Redesigning a nanobody against stage V sporulation protein S

The target is stage V sporulation protein S, a small bacterial protein, and the site poses a mixed chemical problem. One side is a strand, T3 to V6, whose backbone can pair with a binder loop. Beside it lies a polar, positively charged loop with K9, S10 and R11, then a helix that offers S14 and the small greasy residues V15 and A18. A binder has to satisfy backbone, charge and grease within a small area. No binder described here has been made or tested; the structures and the binding effects are all computed.

Target sequence: METLRVSGKSRPNSVAGAIAALLRSQGEVEVQAIGPAAVNQAVKAIAIARGYIAPDNLDLLVKPAFVKLDLESEERTALRFTIKSQPLDS

The binder is a nanobody, numbered sequentially along the chain shown, not by an antibody scheme.

Starting binder sequence: QVQLVESGGGLVQAGGSLRLSCAASERTSSLLLMGWFRQAPGKEREFVAAIELDRGRTDYADSVKGRFTISRDNNKNTISLQMNSLKPEDTAVYYCAASDVVVVSNPRIGYEHWGQGTQVTVSS

Structure prediction before any mutation:
């Protein structure tokens, strides 16, 4: 499973494109975000990605979790979004 | 819109040095990753070096490790590639590339923005 790291300044459309590509190719992707601005961009990107994968008859489910990241000798608490594709209809 | 402009290419003798620069437009604050790729005639584009703009972590292709150094200028949204001990096989068009995300397991993929390239020619 590929993991994407994003920032509070990452463009939601760019992140969404990366999410959609990995959902199409691998069926799953993880996004890591540190701090409220990065979390905002990640959630926006996930919402946009739903539109990108809908033509492929796919939607997605997201499981958020806390995670500790090692950044330059400092451990930071972040959010991890585990994203899985699923068939659009059920 | 992110625009990437390379400079510093040219002709150099084997064993010589060149320094490439890549300037990104004023929208670079969204970028997490910048790097260099190269393409020789008749070959596929290959990874050269990259730097994570938030923490400064670097990655180098094995073929250039120890000879090339990537660096960033935090004040100017600019990265540089110092190329030492140049060989004829380093001859290629060098492209600057950038991304809003880091693919943690493989930071050599997923680049969204590309420059036009600058020619580096190493004569024997």

At the start, binder residues V102 and V104 in CDR3 pair backbone to backbone with target R5 and T3. D100 hydrogen-bonds around S10, R11 and S14, V101 packs against V15, and L32 in CDR1 covers V6 and S7.

Trial 1. The substitutions are L to Y at position 32 (CDR1), L to H at position 53 (CDR2) and V to L at position 102 (CDR3). Predicted affinity for the target increases relative to the starting design, and this becomes the best design so far. L32 packs on V6 and S7; Y32 keeps both and adds R5, perhaps because its larger aromatic ring covers more surface. L102 retains the backbone pairing and packing at R5, while H53 has no steady contact. The salt bridges from E52 and D54 to R5 disappear. The three changes arrive together, so none can be credited alone.

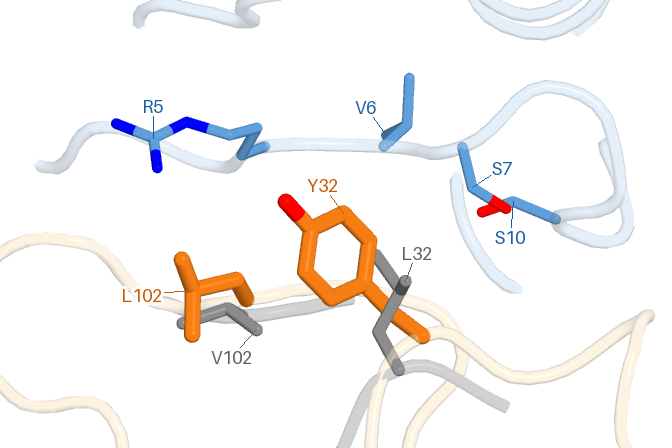
L32Y and V102L, with the old side chains in gray, the new ones in orange and target residues R5, V6, S7 and S10 in blue. Dashes in these pictures mark polar contacts in a single prediction; the text counts only contacts that most of the models share.

Trial 2. The substitutions are S to A at position 29, R to L at position 55 and S to D at position 105. This combination is expected to weaken the complex with the target, so the best design so far stands. Before the change, S29 packs on K9, R55 packs on L71 and hydrogen-bonds to its backbone, and S105 hydrogen-bonds to E2. The model does not settle where the three new side chains sit. One likely problem is D105, which brings a negative charge towards the negative E2.

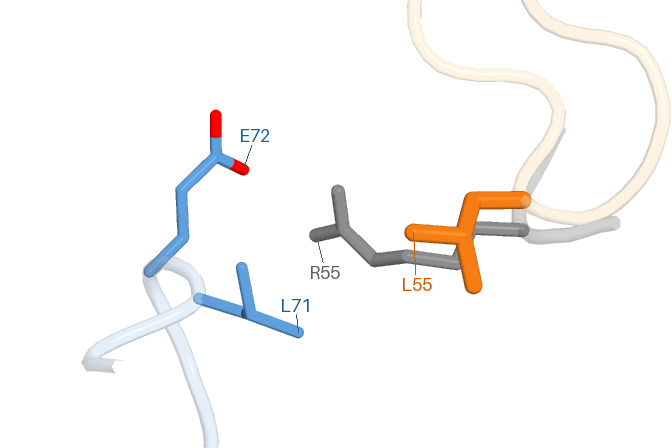
R55L, shown with target residues L71 and E72.

Trial 3. The substitutions are S to Y at position 29 and L to P at position 31, both in CDR1. In comparison to the best design so far, this binder shows a large predicted gain in affinity, and it is carried forward. S29 rests on K9, whereas Y29 packs on R11; an aromatic ring is plausibly a good partner for that long, charged side chain. Neither L31 nor P31 has a steady target contact, though P31 could still influence the loop's shape. V101 now also reaches L4.

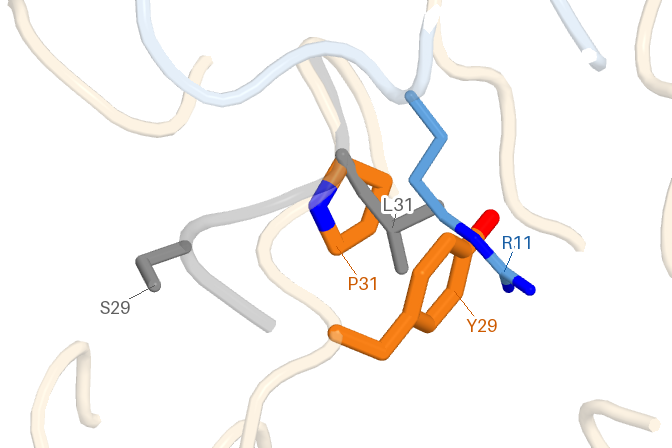
S29Y and L31P, with the old binder laid onto the new pose and target residue R11 drawn.

Trial 4. The substitutions are D to T at position 100, L to S at position 102 and V to H at position 104, all in CDR3. The binder should bind the target far less avidly than the best design so far, according to the prediction, and is dropped. D100 bonds through its own backbone to S10 and through its side chain to S14 and the backbone of R11. L102 and V104 pair with R5 and T3. None of the replacements has a settled position. T100 lacks the negative charge that suits R11, which may be part of the loss.

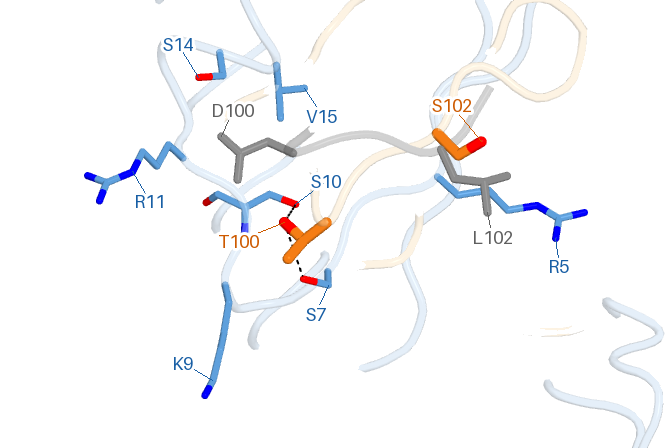
D100T and L102S, shown with target residues R5, S7, K9, S10, R11, S14 and V15.

Trial 5. Consider Y to E at position 29, Y to T at position 32 and V to T at position 104. Relative to the best design so far, predicted affinity is greatly lowered, and the design is not kept. E29 moves from R11 to K9. T32 hydrogen-bonds to S7 and S10 but gives up the packing on R5 and V6, a plausible cost of replacing an aromatic ring with a small side chain. T104 keeps the strand pairing and even adds a hydrogen bond to the backbone of T3, so lost contacts at 104 do not explain the result.

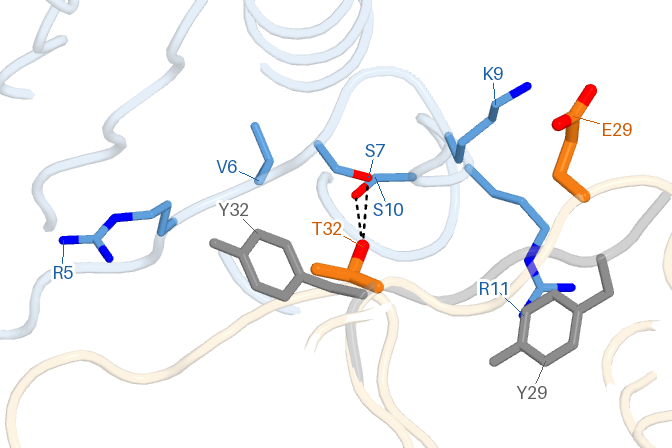
Y32T and Y29E, shown with target residues R5, V6, S7, K9, S10 and R11.

Trial 6. The substitutions are R to T at position 55 and E to D at position 112. Predicted affinity is about the same as that of the best design so far, which stays in place. R55 hydrogen-bonds to the backbone of L71, and T55 makes no steady contact. E112 hydrogen-bonds to S14, while the shorter D112 only grazes it. Both interactions therefore look dispensable in this setting, unless a hidden benefit offsets their loss.

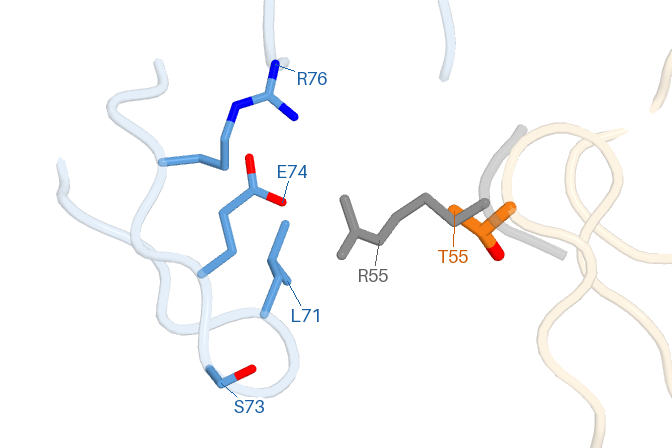
R55T, shown with target residues L71, S73, E74 and R76.

Trial 7. The substitutions are D to A at position 100, V to L at position 101 and V to I at position 103. The set is expected to weaken the complex severely, and the best design so far is unchanged. D100 holds S10, R11 and S14, V101 packs on L4 and V15, and V103 makes only slight contact with E2, T3 and L4. The new positions are all unresolved. A100 has neither charge nor a side chain able to hydrogen-bond, a probable handicap in this polar corner.

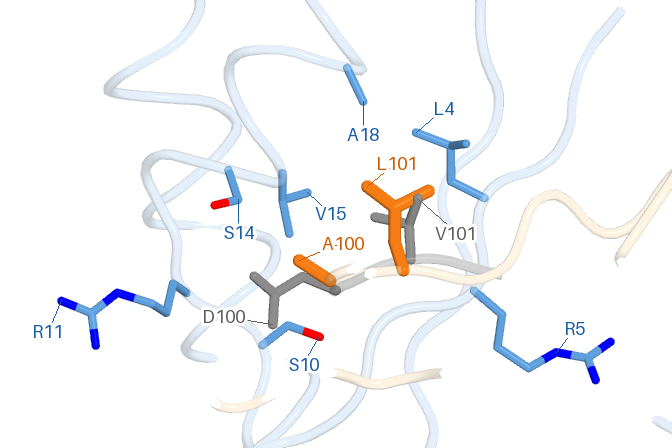
D100A and V101L, shown with target residues L4, R5, S10, R11, S14, V15 and A18.

Trial 8. The substitutions are S to T at position 30 and D to S at position 100. In comparison to the best design so far, the binder shows a predicted loss of affinity and is set aside. T30 still packs on K9, as S30 does. S100 keeps the backbone hydrogen bond to S10 but loses the side-chain bonds to S14 and the backbone of R11, along with the packing. The shorter, uncharged side chain is the likelier culprit, even though binder E26 gains a salt bridge with R11.

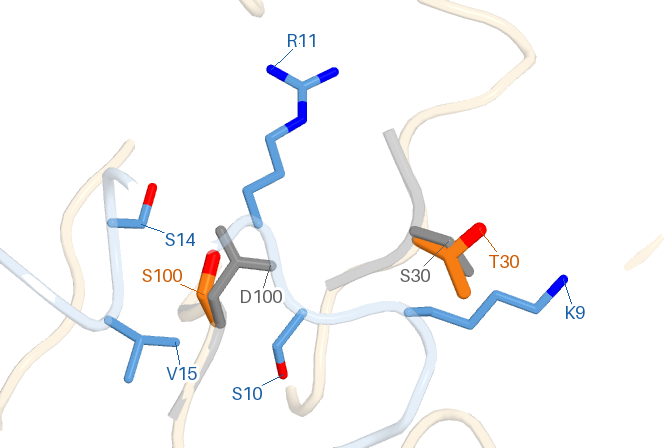
D100S and S30T, shown with target residues K9, S10, R11, S14 and V15.

Trial 9. The substitutions are L to Y at position 102 and S to Y at position 105. The binder should bind the target much less avidly than the best design so far, by prediction, and is not carried forward. Y102 keeps both the backbone pairing and the packing at R5. Y105 loses the hydrogen bond to E2, R55 lets go of the L71 backbone, and R57 loses its salt bridge with E72. These are losses at the edges, and they do not fully explain so large a drop.

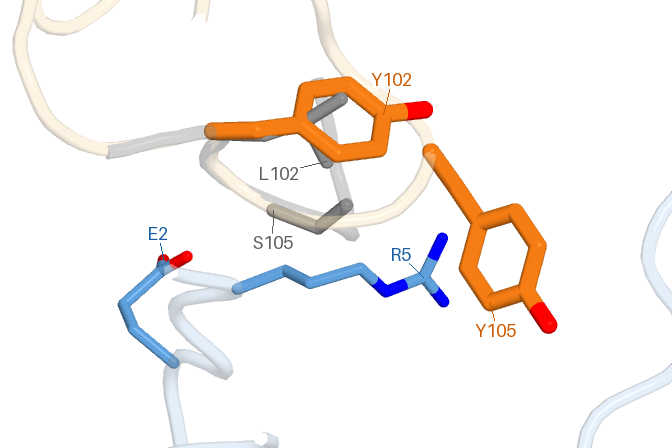
L102Y and S105Y, shown with target residues E2 and R5.

Trial 10. Consider V to P at position 101 and S to R at position 105. Relative to the best design so far, the predicted affinity is greatly lowered, and that design remains the reference. V101 packs on L4 and V15, and S105 hydrogen-bonds to E2. Neither new side chain has a dependable position, so any pairing of R105 with the negative E2 remains unseen. Proline's rigidity may disturb the loop at 101, but the two effects cannot be separated.

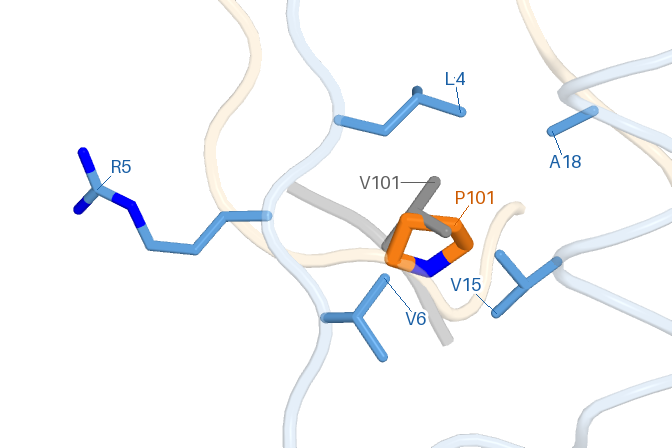
V101P, shown with target residues L4, R5, V6, V15 and A18.

Trial 11. The substitutions are S to T at position 30 and V to P at position 104. Predicted affinity for the target decreases sharply against the best design so far, which is retained. V104 pairs with the backbone of T3 and packs on T3 and R5; S30 packs on K9. Both replacements are poorly placed in the model. Proline is generally a poor fit in paired strands, which probably matters at 104.

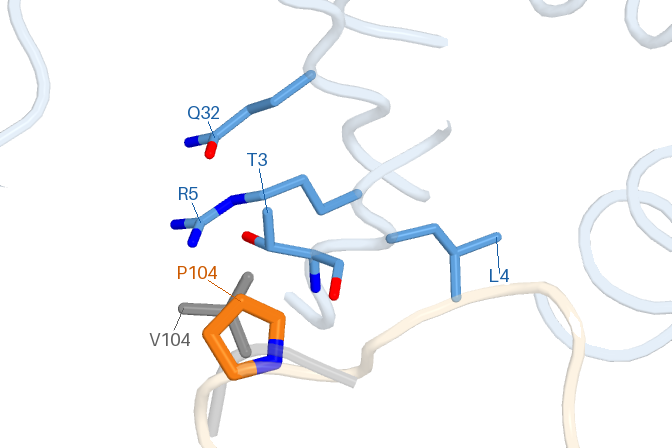
V104P, shown with target residues T3, L4, R5 and Q32.

Trial 12. The substitutions are P to S at position 31, Y to V at position 32 and V to S at position 104. Together they are expected to weaken the complex greatly, and none is kept. P31 has no steady contact to lose, but Y32 covers R5, V6 and S7, and V104 pairs with T3 and packs on T3 and R5. The new contacts cannot be read with any confidence. V32 is smaller and lacks the aromatic ring, a plausible contributor.

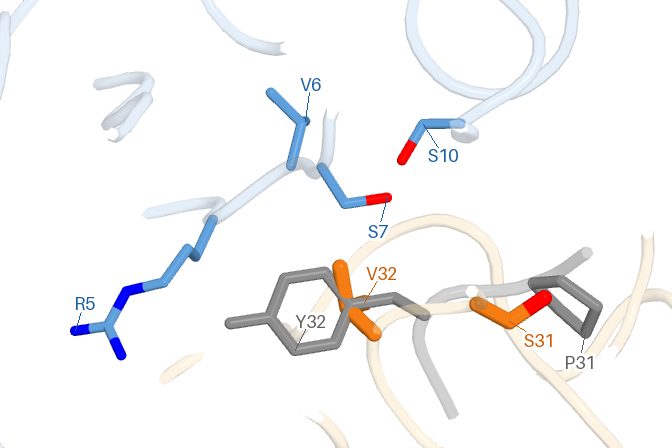
Y32V and P31S, shown with target residues R5, V6, S7 and S10.

Trial 13. The substitutions are Y to S at position 29, R to M at position 55 and D to E at position 100. In comparison to the best design so far, the binder shows a large predicted loss of affinity and goes no further. S29 exchanges packing on R11 for a hydrogen bond to it, and M55 merely brushes E74 and R76. E100 keeps its charge, its backbone bond to S10 and its side-chain bond to the backbone of R11, but loses the bond to S14. The longer side chain may simply fit less well.

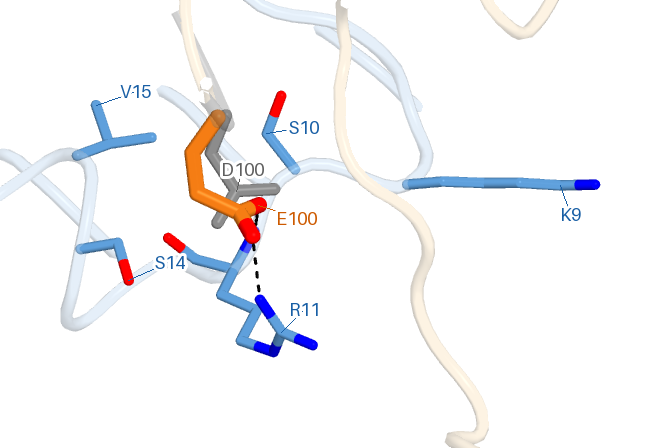
D100E, shown with target residues K9, S10, R11, S14 and V15.

Trial 14. The substitutions are D to Q at position 100 and V to A at position 104. The model expects this binder to hold the target far less avidly than the best design so far, which stays as it is. Q100 preserves most of D100's contacts but not the hydrogen bond to S14. A104 still pairs with T3 and packs on it, yet no longer reaches R5. Q100 also lacks the negative charge that suits R11, a likely weakness, although E26 forms a salt bridge there.

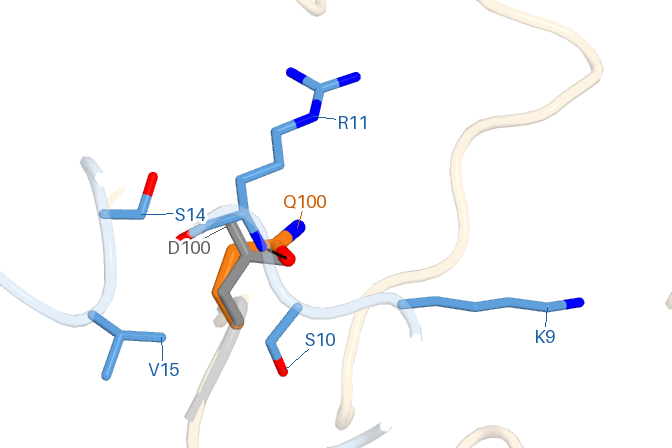
D100Q, shown with target residues K9, S10, R11, S14 and V15.

Trial 15. Consider S to A at position 30 and V to N at position 101. Relative to the best design so far, predicted affinity is greatly lowered, and the pair is rejected. A30 packs on K9 just as S30 does. N101 still touches L4 but loses V15, and R55 loses its bond to the L71 backbone. Suspicion falls on N101, since a polar side chain is a poor match for greasy V15, though the trial does not isolate it.

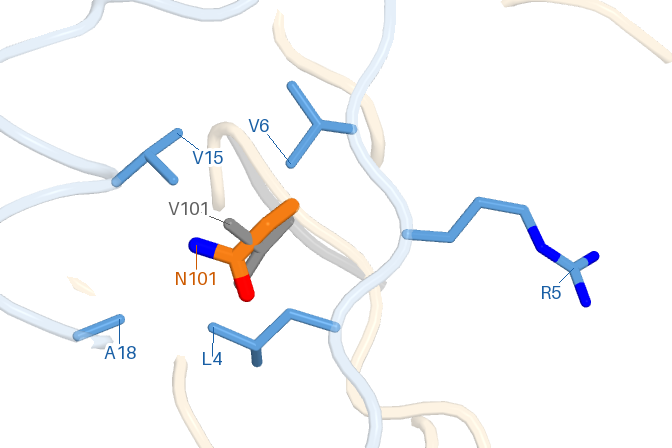
V101N, shown with target residues L4, R5, V6, V15 and A18.

Trial 16. The substitutions are Y to V at position 32, R to L at position 55 and V to R at position 103. Predicted affinity decreases strongly from that of the best design so far, which is kept. V32 retains only S7, losing R5 and V6, as might be expected of a smaller side chain. L55 gains packing on I34 and L71, and R103 makes only glancing contacts. V101 shifts from L4 to A18. The new grease at 55 evidently does not compensate.

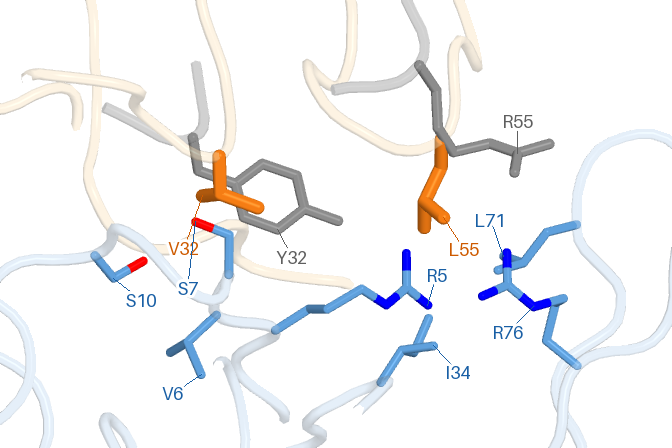
Y32V and R55L, shown with target residues R5, V6, S7, S10, I34, L71 and R76.

Trial 17. The substitutions are R to G at position 55 and P to R at position 107. They are expected to strengthen the complex with the target, and the result becomes the best design so far. G55 gives up R55's hydrogen bond to the L71 backbone, and R107 touches nothing steadily. Nearby, however, R57 now packs on L71 and E72, and H53 packs on S7. Removing the bulky R55 may make room for R57. V101 loses L4 and S105 loses E2, so the gain comes despite some costs.

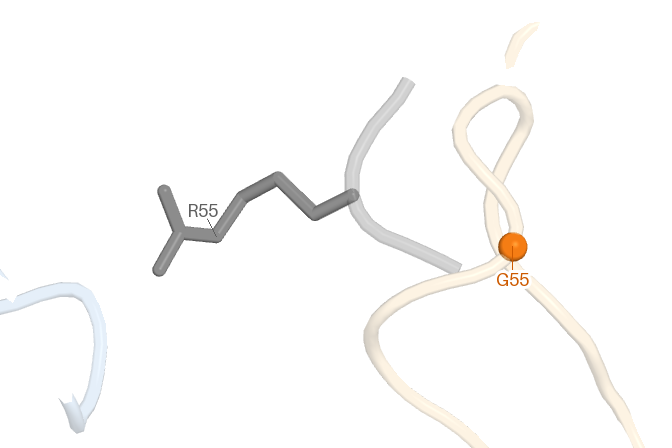
R55G, with the old binder laid onto the new pose and no target residue close enough to be drawn.

Trial 18. The substitutions are V to L at position 103, I to A at position 109 and Y to L at position 111. In comparison to the best design so far, the binder shows a predicted loss of affinity and is not adopted. L103 packs on E2, V101 regains L4 and S105 regains E2. Positions 109 and 111 have no steady contact before or after. Against these gains, L102 stops packing on R5, and R107 comes close to R5, where like charges probably repel.

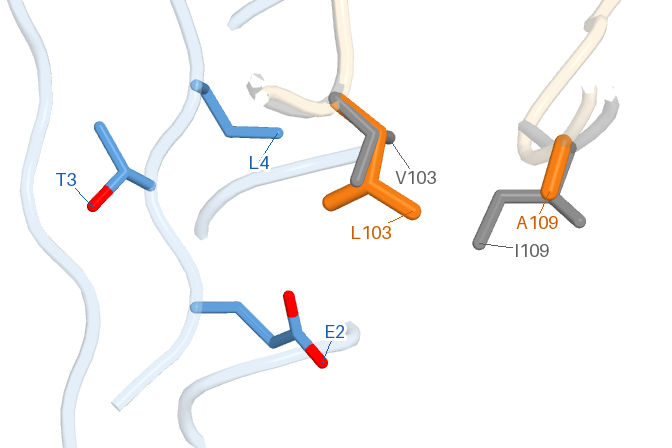
V103L and I109A, shown with target residues E2, T3 and L4.

The best design overall is the one from trial 17, with a predicted affinity far above that of the start. It differs by Y29, P31, Y32, H53, G55, L102 and R107. In its modelled complex, D100 and E112 both form salt bridges with R11, and H113 hydrogen-bonds to it.

Final binder sequence: QVQLVESGGGLVQAGGSLRLSCAASERTYSPYLMGWFRQAPGKEREFVAAIEHDGGRTDYADSVKGRFTISRDNNKNTISLQMNSLKPEDTAVYYCAASDVLVVSNRRIGYEHWGQGTQVTVSS

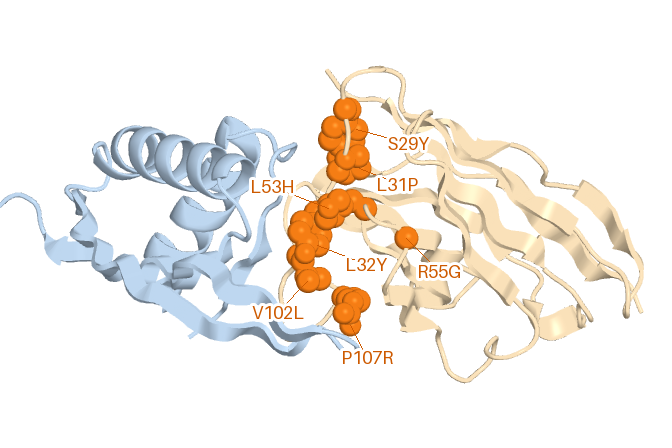
The whole final complex, with the target in pale blue, the binder in pale orange and the side chains that differ from the start as orange spheres.

What this target wants from a binder, as far as the predictions go, is a CDR3 that pairs with its strand and a negative charge beside R11. Position 100 favors D: T, A, S, E and Q all appear in weaker designs, always alongside other changes. Position 101 favors V, a compact greasy residue facing V15; L, P and N all fare badly in combination. At 102, L serves well beside R5, while S and Y occur only in losing sets. At 104, V is favored for pairing with T3 and packing on R5. H, T, P, S and A all accompany large losses, even when the pairing survives.

In CDR1, the predictions favor aromatic Y at 29, against R11, and at 32, across R5, V6 and S7. Smaller or charged replacements there belong to weaker designs. Position 30 is unsettled, since T and A can keep the contact with K9 but were never tried alone.

Position 55 needs no large side chain: T is neutral and G sits in the best design, whereas L and M appear only in losing company. R57 can then serve L71 and E72. It seems wise to avoid proline at 101 and 104, and to be wary of extra positive charge near R5. The hydrogen bond from S105 to E2 looks optional, because the best design lacks it, yet D, Y and R at 105 all come with losses. Since most changes were made in groups, these are preferences to test one at a time.